Designing a minibinder for a Kushneria fasciclin domain protein

The target is a fasciclin domain-containing protein from Kushneria, and the sequence used here may be just one domain of it.

Target sequence: MIKRSITLTSLVLALSATSLSAQAASAGDASSPSLGQQQARHQQRHQSVRDQAQYDSLLQALKAKGDFSRLLDAFDRAGLTDLLSGDGPHTLFAPTDEAFAQMPEAQRQILNSDDTERLRKLLRYHLMPGLMPQEALGVVEHPQALTGQLKIQQQQGRATVNGADIAPSQIVTRNGIIHPINQVLMPYYEN

The site combines helices, short stretches of strand and several loops. It offers nonpolar side chains such as L8, V12, P129, V139 and V140, along with polar and charged ones such as R45, H46, E135 and Q144.

The binder has 63 residues and three helices, and it starts as: MNENGEMDYEEQREYFRKRFLELLKKFEKKPIPSEKDIRILYFALQNFLDMVENPEKYKPLFR

A model of the two together, with the target as the first chain:
Amino acid sequence: MIKRSITLTSLVLALSATSLSAQAASAGDASSPSLGQQQARHQQRHQSVRDQAQYDSLLQALKAKGDFSRLLDAFDRAGLTDLLSGDGPHTLFAPTDEAFAQMPEAQRQILNSDDTERLRKLLRYHLMPGLMPQEALGVVEHPQALTGQLKIQQQQGRATVNGADIAPSQIVTRNGIIHPINQVLMPYYEN
Amino acid sequence: MNENGEMDYEEQREYFRKRFLELLKKFEKKPIPSEKDIRILYFALQNFLDMVENPEKYKPLFR
């Protein structure tokens, strides 16, 4: 037991504290622990991904890529565009325009319906809170999207979410990660 | 959780806590965790802590 190591808690602390300066810190009451320390910790959360970001937001990235015009239109119609530009962080499984073109006819009615609540639920099913970078896909098999459980599988270098192929390259933004997918995800009860 | 499988903030926070602990237990069984394992744990922990520390950011996302 002891030979196995440094606990994983210690490893996480070491990773988080690599930039910590321990010199000459006085433990006075003037160290306001509430505001200044909270802001510093929040800025450092997910810092390695934020440093890799090519875009300021999921929204900016989707617009810049050009393959997500149907998805963007759906978010706009549902009044959910703020989820793509807010503080996040979020992970978006983003169907391409080709994925929308492949939707079965019966399922396309959600896109054309005046019932925006069904469209909102559909779109929120593609979004999960927090970051799931490409290397974490399939390690947690049943992550929770905003409106239900997803199933992520990894098989011979191919990752899928609910059977949809996940593109091999993620898109990193300051408020989240985009995983392009080749099918629109349908909640279990919408089949 | 409601009848559509939607979680509220408290349930989602508990989900993140459980997932971090499950990952920690899974990787604890390895004699030498990889850099990938450590990064996966790092993100799981950061997701949970971000939610705990910023409830006003997350609560509007849920029912």

Every structure and binding outcome here comes from computation, not from experiment. Each step mutates the template, meaning the best design so far, and is compared with it.

Step 1 is L23->K. Binder L23, in helix 1, rests against target V140. How does this variant stack up against the template on predicted binding?

Result: Far behind it. No reliable bound arrangement emerges. A charged lysine probably suits this nonpolar spot poorly, whether it meets the target or the binder's own helices. The starting design remains the template.

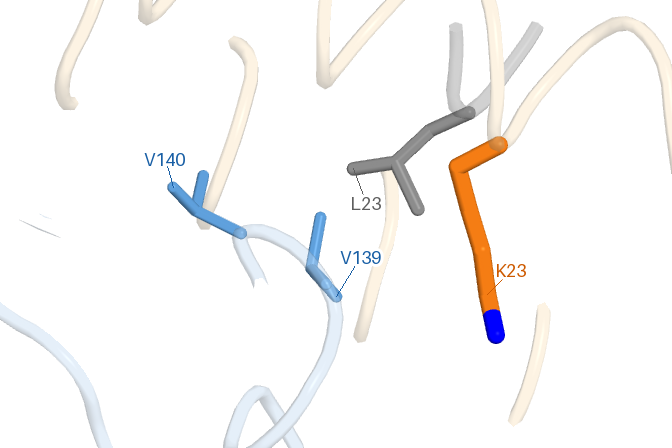
L23->K beside target V139 and V140, with the old side chain in gray, the new one in orange and target residues in blue. Dashes in these pictures mark polar contacts in a single prediction; the discussion ignores those that don't recur across predictions.

Step 2 is N47->S. Binder N47, in helix 2, lies against target G130 and hydrogen bonds to target H46 and the backbone of L131. Comment on whether the mutation favors or disfavors modelled binding.

Result: It strongly disfavors it, and the complex cannot be modelled with confidence. Serine is probably too short to bridge the partners that the asparagine amide reaches. N47 stays.

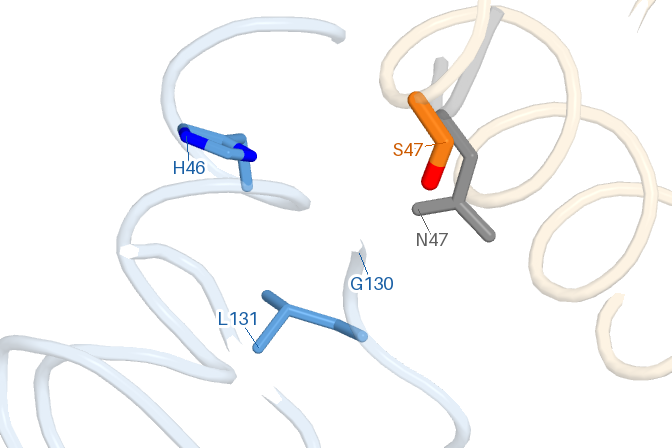
N47->S with target H46, G130 and L131.

Step 3 is V52->G. Binder V52, in helix 2, has no lasting contact with the target. Predict the consequence for target engagement.

Result: Probably stronger engagement. G52 also stays clear of the target. Elsewhere, binder L23 leaves target V140, and the hydrogen bonds from binder Q46 to target R45 and from binder E53 to target H42 disappear. These losses do not explain the gain, though glycine might let the helix end settle differently. This variant becomes the template.

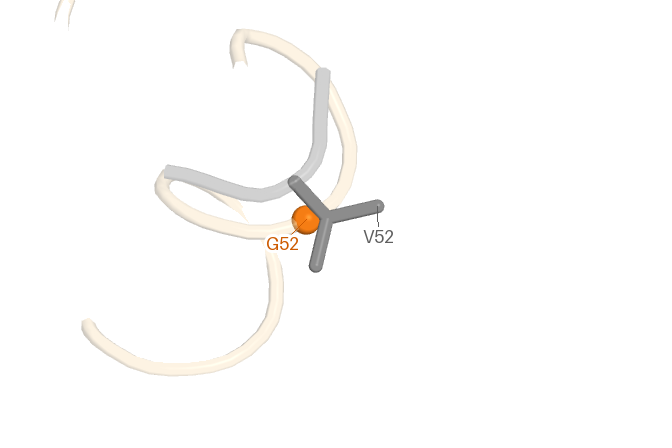
V52->G, with no target residue near enough to be drawn.

Step 4 combines E3->F and D50->Y. Binder E3, in the opening loop, hydrogen bonds through its backbone to target Y188, while binder D50, in helix 2, grazes target R45 and P89. Does the variant gain or lose predicted affinity?

Result: It loses a great deal, and its placement on the target is uncertain. Both mutations trade an acid for a bulky ring, and this step alone cannot apportion the blame. Neither is kept.

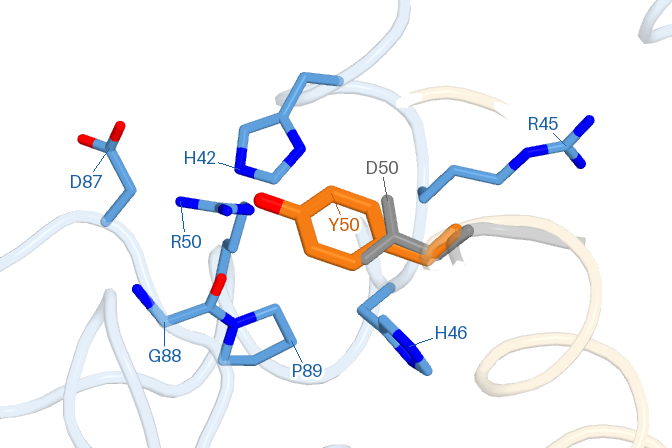
D50->Y, laid onto the template's pose, near target R45, H46 and P89.

Step 5 is D50->Y alone, again replacing the aspartate at the edge of target R45 and P89. Suppose the budget covers only variants predicted to improve binding. Does this one qualify?

Result: It doesn't; predicted binding falls sharply, with no dependable pose. The tyrosine is therefore enough to cause such a drop without E3->F. A small acid near an arginine may be useful even with little direct contact, and a large ring may crowd the space. D50 stays.

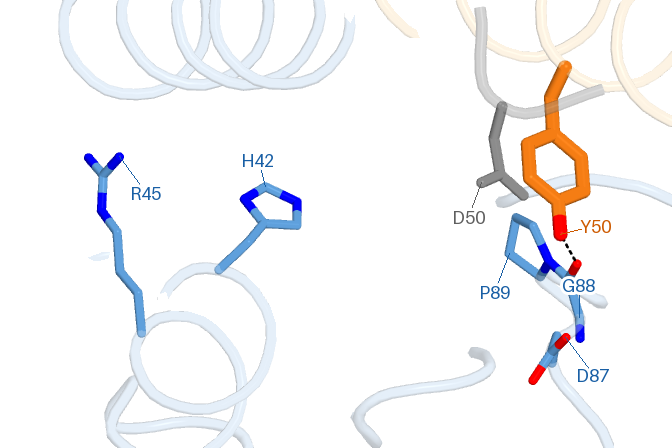
D50->Y with target H42, R45, G88 and P89.

Step 6 pairs Q46->D with D50->Y. Binder Q46, in helix 2, lies against target R45 and H46 and hydrogen bonds to the latter's backbone, while binder D50 skims target R45 and P89. Where does the pair stand against the template on computed binding?

Result: Far behind it, again without a trustworthy complex. An acid at position 46 does not make up for the tyrosine here, and its own effect is hidden. The template is unchanged.

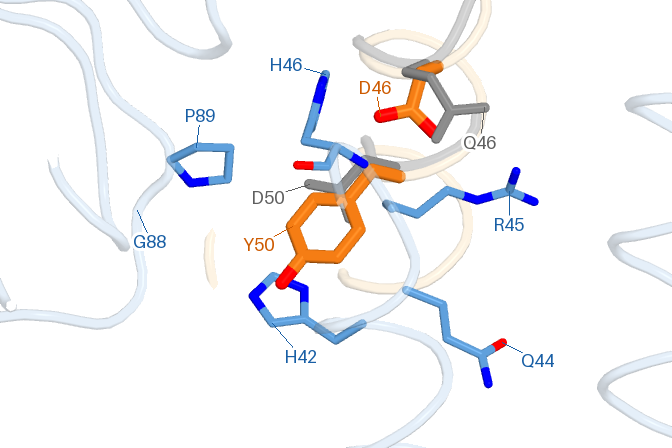
Q46->D and D50->Y, laid onto the template's pose, near target R45, H46 and P89.

Step 7 is N4->Y. Binder N4, in the opening loop, touches target Y189. Does the mutation favor or disfavor predicted binding?

Result: It does neither to any clear degree. Y4 still touches target Y189 and adds a backbone hydrogen bond to Y188, while binder G5 gains one to target Q144. Contacts between probably mobile chain ends may be worth little. N4 stays.

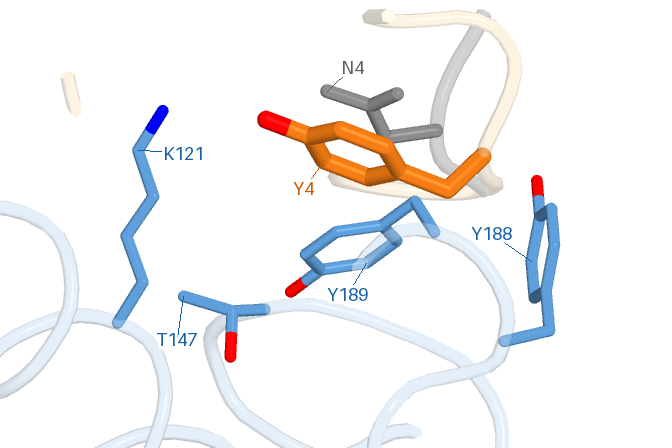
N4->Y with target K121, T147, Y188 and Y189.

Step 8 combines N54->D and K57->R. Binder N54, in the loop after helix 2, brushes target H42. Binder K57, in helix 3, lies against target D87 and G88 and hydrogen bonds to the G88 backbone. Predict the consequence for engagement.

Result: Probably much weaker engagement, as no convincing pose is found. Arginine keeps the positive charge but is broader at the tip, and the new aspartate adds negative charge near target D87. Either could be responsible, and both are dropped.

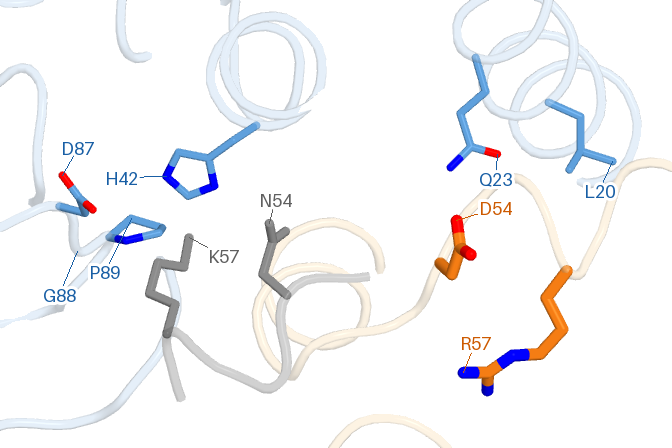
K57->R and N54->D, laid onto the template's pose, near target H42, D87 and G88.

Step 9 is M7->L. Binder M7, in the opening loop, leans on target Q144. Is affinity expected to be gained or lost?

Result: Neither; predicted affinity is about the same. L7 keeps the contact with target Q144, although the backbone hydrogen bond from binder E3 to target Y188 goes. Either nonpolar side chain seems adequate here. M7 stays.

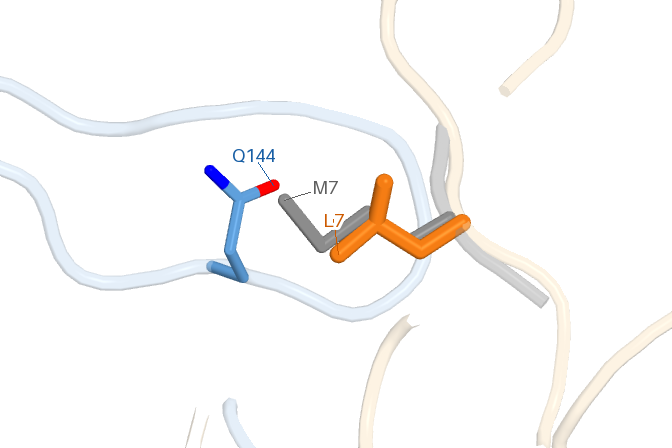
M7->L with target Q144.

Step 10 is N47->Q, changing the binder asparagine that sits on target G130 and links target H46 with the L131 backbone. Does it qualify for a budget reserved for predicted improvements?

Result: It doesn't; modelled binding drops steeply and the binder has no well-defined placement. Glutamine keeps the amide but adds a carbon. Since the shorter serine also fares badly, this position seems to need an amide at just the right reach. N47 stays.

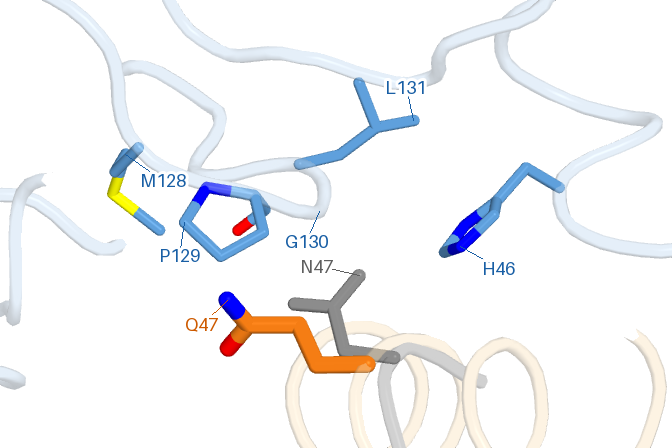
N47->Q, laid onto the template's pose, near target H46, G130 and L131.

Step 11 combines Q12->F and L41->A. Binder Q12, in helix 1, rests on target P129, while binder L41, in helix 2, makes no persistent target contact in this template. How does the variant stack up on predicted binding?

Result: Far behind the template. F12 touches target P129 and Q144, A41 touches no target residue steadily, and the pose shifts. Binder L61 gains target L83 and P129, but binder F43 leaves target V49, and the hydrogen bonds from binder Y15 to the target H142 backbone and from binder E3 to target Y188 are lost. Shrinking L41 may weaken the binder's own packing, though the ring could also drive the shift. Neither is kept.

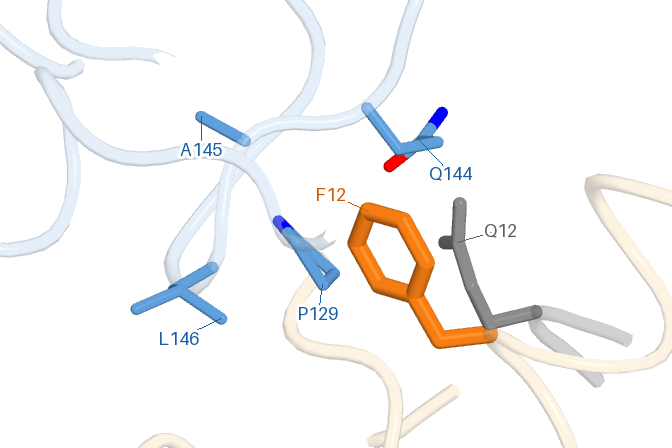
Q12->F with target P129, Q144, A145 and L146.

Step 12 combines E28->D and K57->E. Binder E28, in helix 1, has no stable target contact, and binder K57 meets target D87 and G88, hydrogen bonding to the G88 backbone. Comment on whether the pair favors or disfavors computed binding.

Result: It heavily disfavors it, leaving the bound geometry unresolved. Glutamate cannot donate lysine's hydrogen bond and may repel target D87. That cannot explain the arginine variant, however, and neither change at 57 is tested alone. The template stands.

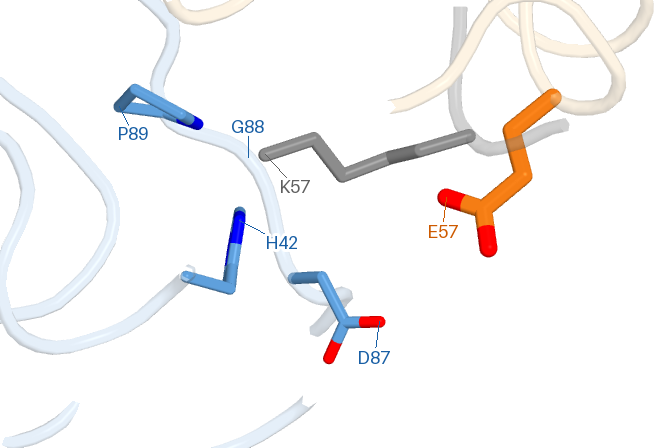
K57->E, laid onto the template's pose, near target D87, G88 and P89.

Step 13 combines F20->L and Q46->E. Binder F20, in helix 1, only just reaches target V12. Binder Q46 contacts target R45 and H46, with a hydrogen bond to that histidine's backbone. What do you predict for engagement?

Result: Probably much weaker engagement, with no credible complex. Leucine may underfill the binder's core, or glutamate may miss the amide's ability to donate a hydrogen bond. The two cannot be separated, and both are discarded.

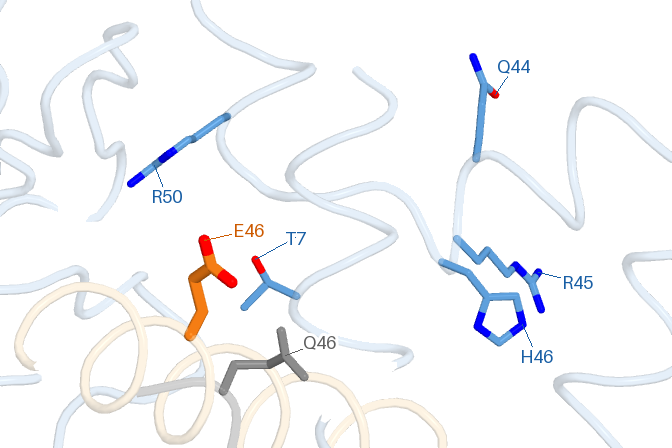
Q46->E with target Q44, R45, H46 and R50.

Step 14 combines Q12->Y and F48->W. Binder Q12 sits on target P129, and binder F48, in helix 2, has no regular target contact. Tell me whether the variant gains or loses predicted affinity.

Result: It gains. Y12 lies against target P129 and Q144 and hydrogen bonds to the Q144 backbone, while W48 stays off the target. Binder Y15 moves its hydrogen bond from the backbone of target H142 to that of Q144, and binder L23 and F27 settle on target V140 and V139. Binder E3 and N4 let go of target Y188 and Y189. Tyrosine plausibly offers both a ring for the proline and a hydroxyl for the backbone, but tryptophan may help from within the binder, so neither earns sole credit. Both join G52 in the new template.

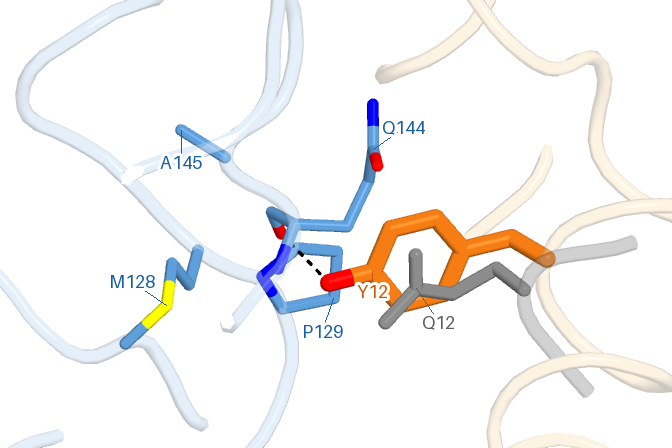
Q12->Y with target M128, P129, Q144 and A145.

Step 15 tries D50->Y on this template, where binder D50 rests against target R45. Does it earn a place in a budget for predicted improvements?

Result: It doesn't; predicted binding goes far down. Y50 contacts target P89 instead of R45, and binder M51 picks up target P129. Binder Q46 loses its packing and hydrogen bond with target H46, and binder R39 stops packing against target E135. The ring seems to unsettle helix 2 while removing a helpful charge. D50 stays.

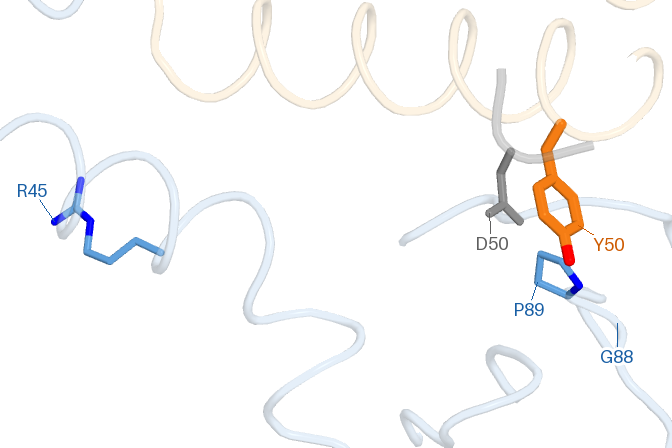
D50->Y with target R45, G88 and P89.

Step 16 pairs Q46->D with D50->Y on the same template. Binder Q46 touches target R45 and H46 and bonds to the latter's backbone, and binder D50 touches target R45. How does the pair compare with the template on modelled binding?

Result: Behind it, though by less than D50->Y alone. D46 has no steady hold on the target, and Y50 lies on target P89. Binder N4 and M51 gain target Y189 and P129, but binder L23 and F27 leave target V140 and V139, and binder N47 loses its hydrogen bond to target H46. The contacts do not explain the smaller penalty, although D46 may restore some negative charge near target R45. Neither mutation is kept.

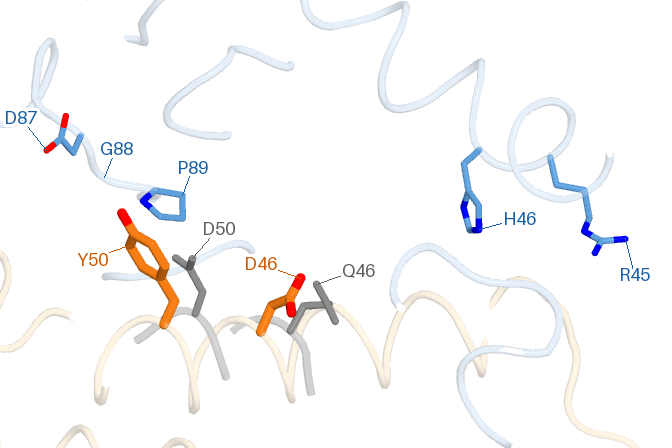
Q46->D and D50->Y with target R45, H46, G88 and P89.

The best design overall comes from step 14 and carries Q12->Y, F48->W and V52->G. It is predicted to bind far better than the starting design, with a confidently modelled interface.

Final sequence: MNENGEMDYEEYREYFRKRFLELLKKFEKKPIPSEKDIRILYFALQNWLDMGENPEKYKPLFR

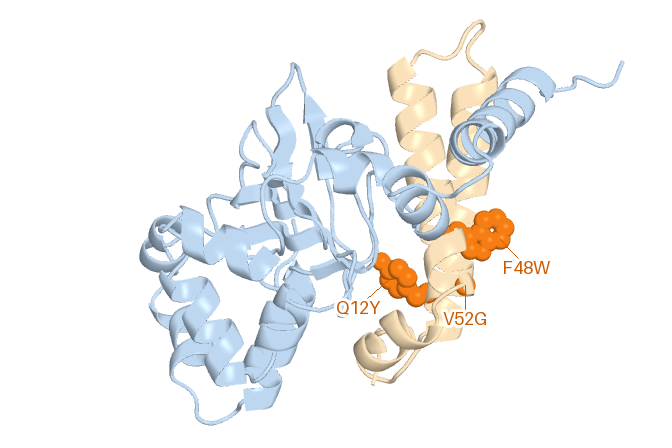
The final complex, with the target in pale blue, the binder in pale orange and side chains that differ from the start as orange spheres.

For this target, the predictions favor a binder whose helix 2 keeps asparagine at 47, bridging target H46 and the L131 backbone, and a small acid at 50 beside target R45. Binder Q46 and E53 complete that polar patch, while binder R39 pairs with target E135 and binder K57 lies by target D87. Nonpolar side chains carry much of the rest: binder L23 and F27 on target V140 and V139, binder F43 on target V49, L131 and P133, and binder F16, Y58, L61 and F62 around target P129. Many of these are never mutated, so their roles rest on the modelled structure.

The predictions also favor glycine at binder position 52, and tyrosine at 12, reaching target P129 and Q144, together with tryptophan at 48. The mutations at binder positions 4 and 7 make little difference. Avoid lysine at 23, a shorter or longer replacement for N47 and tyrosine at 50. Treat changes at 20, 28, 41, 46, 54 and 57 with caution, since they appear only in pairs predicted to weaken binding.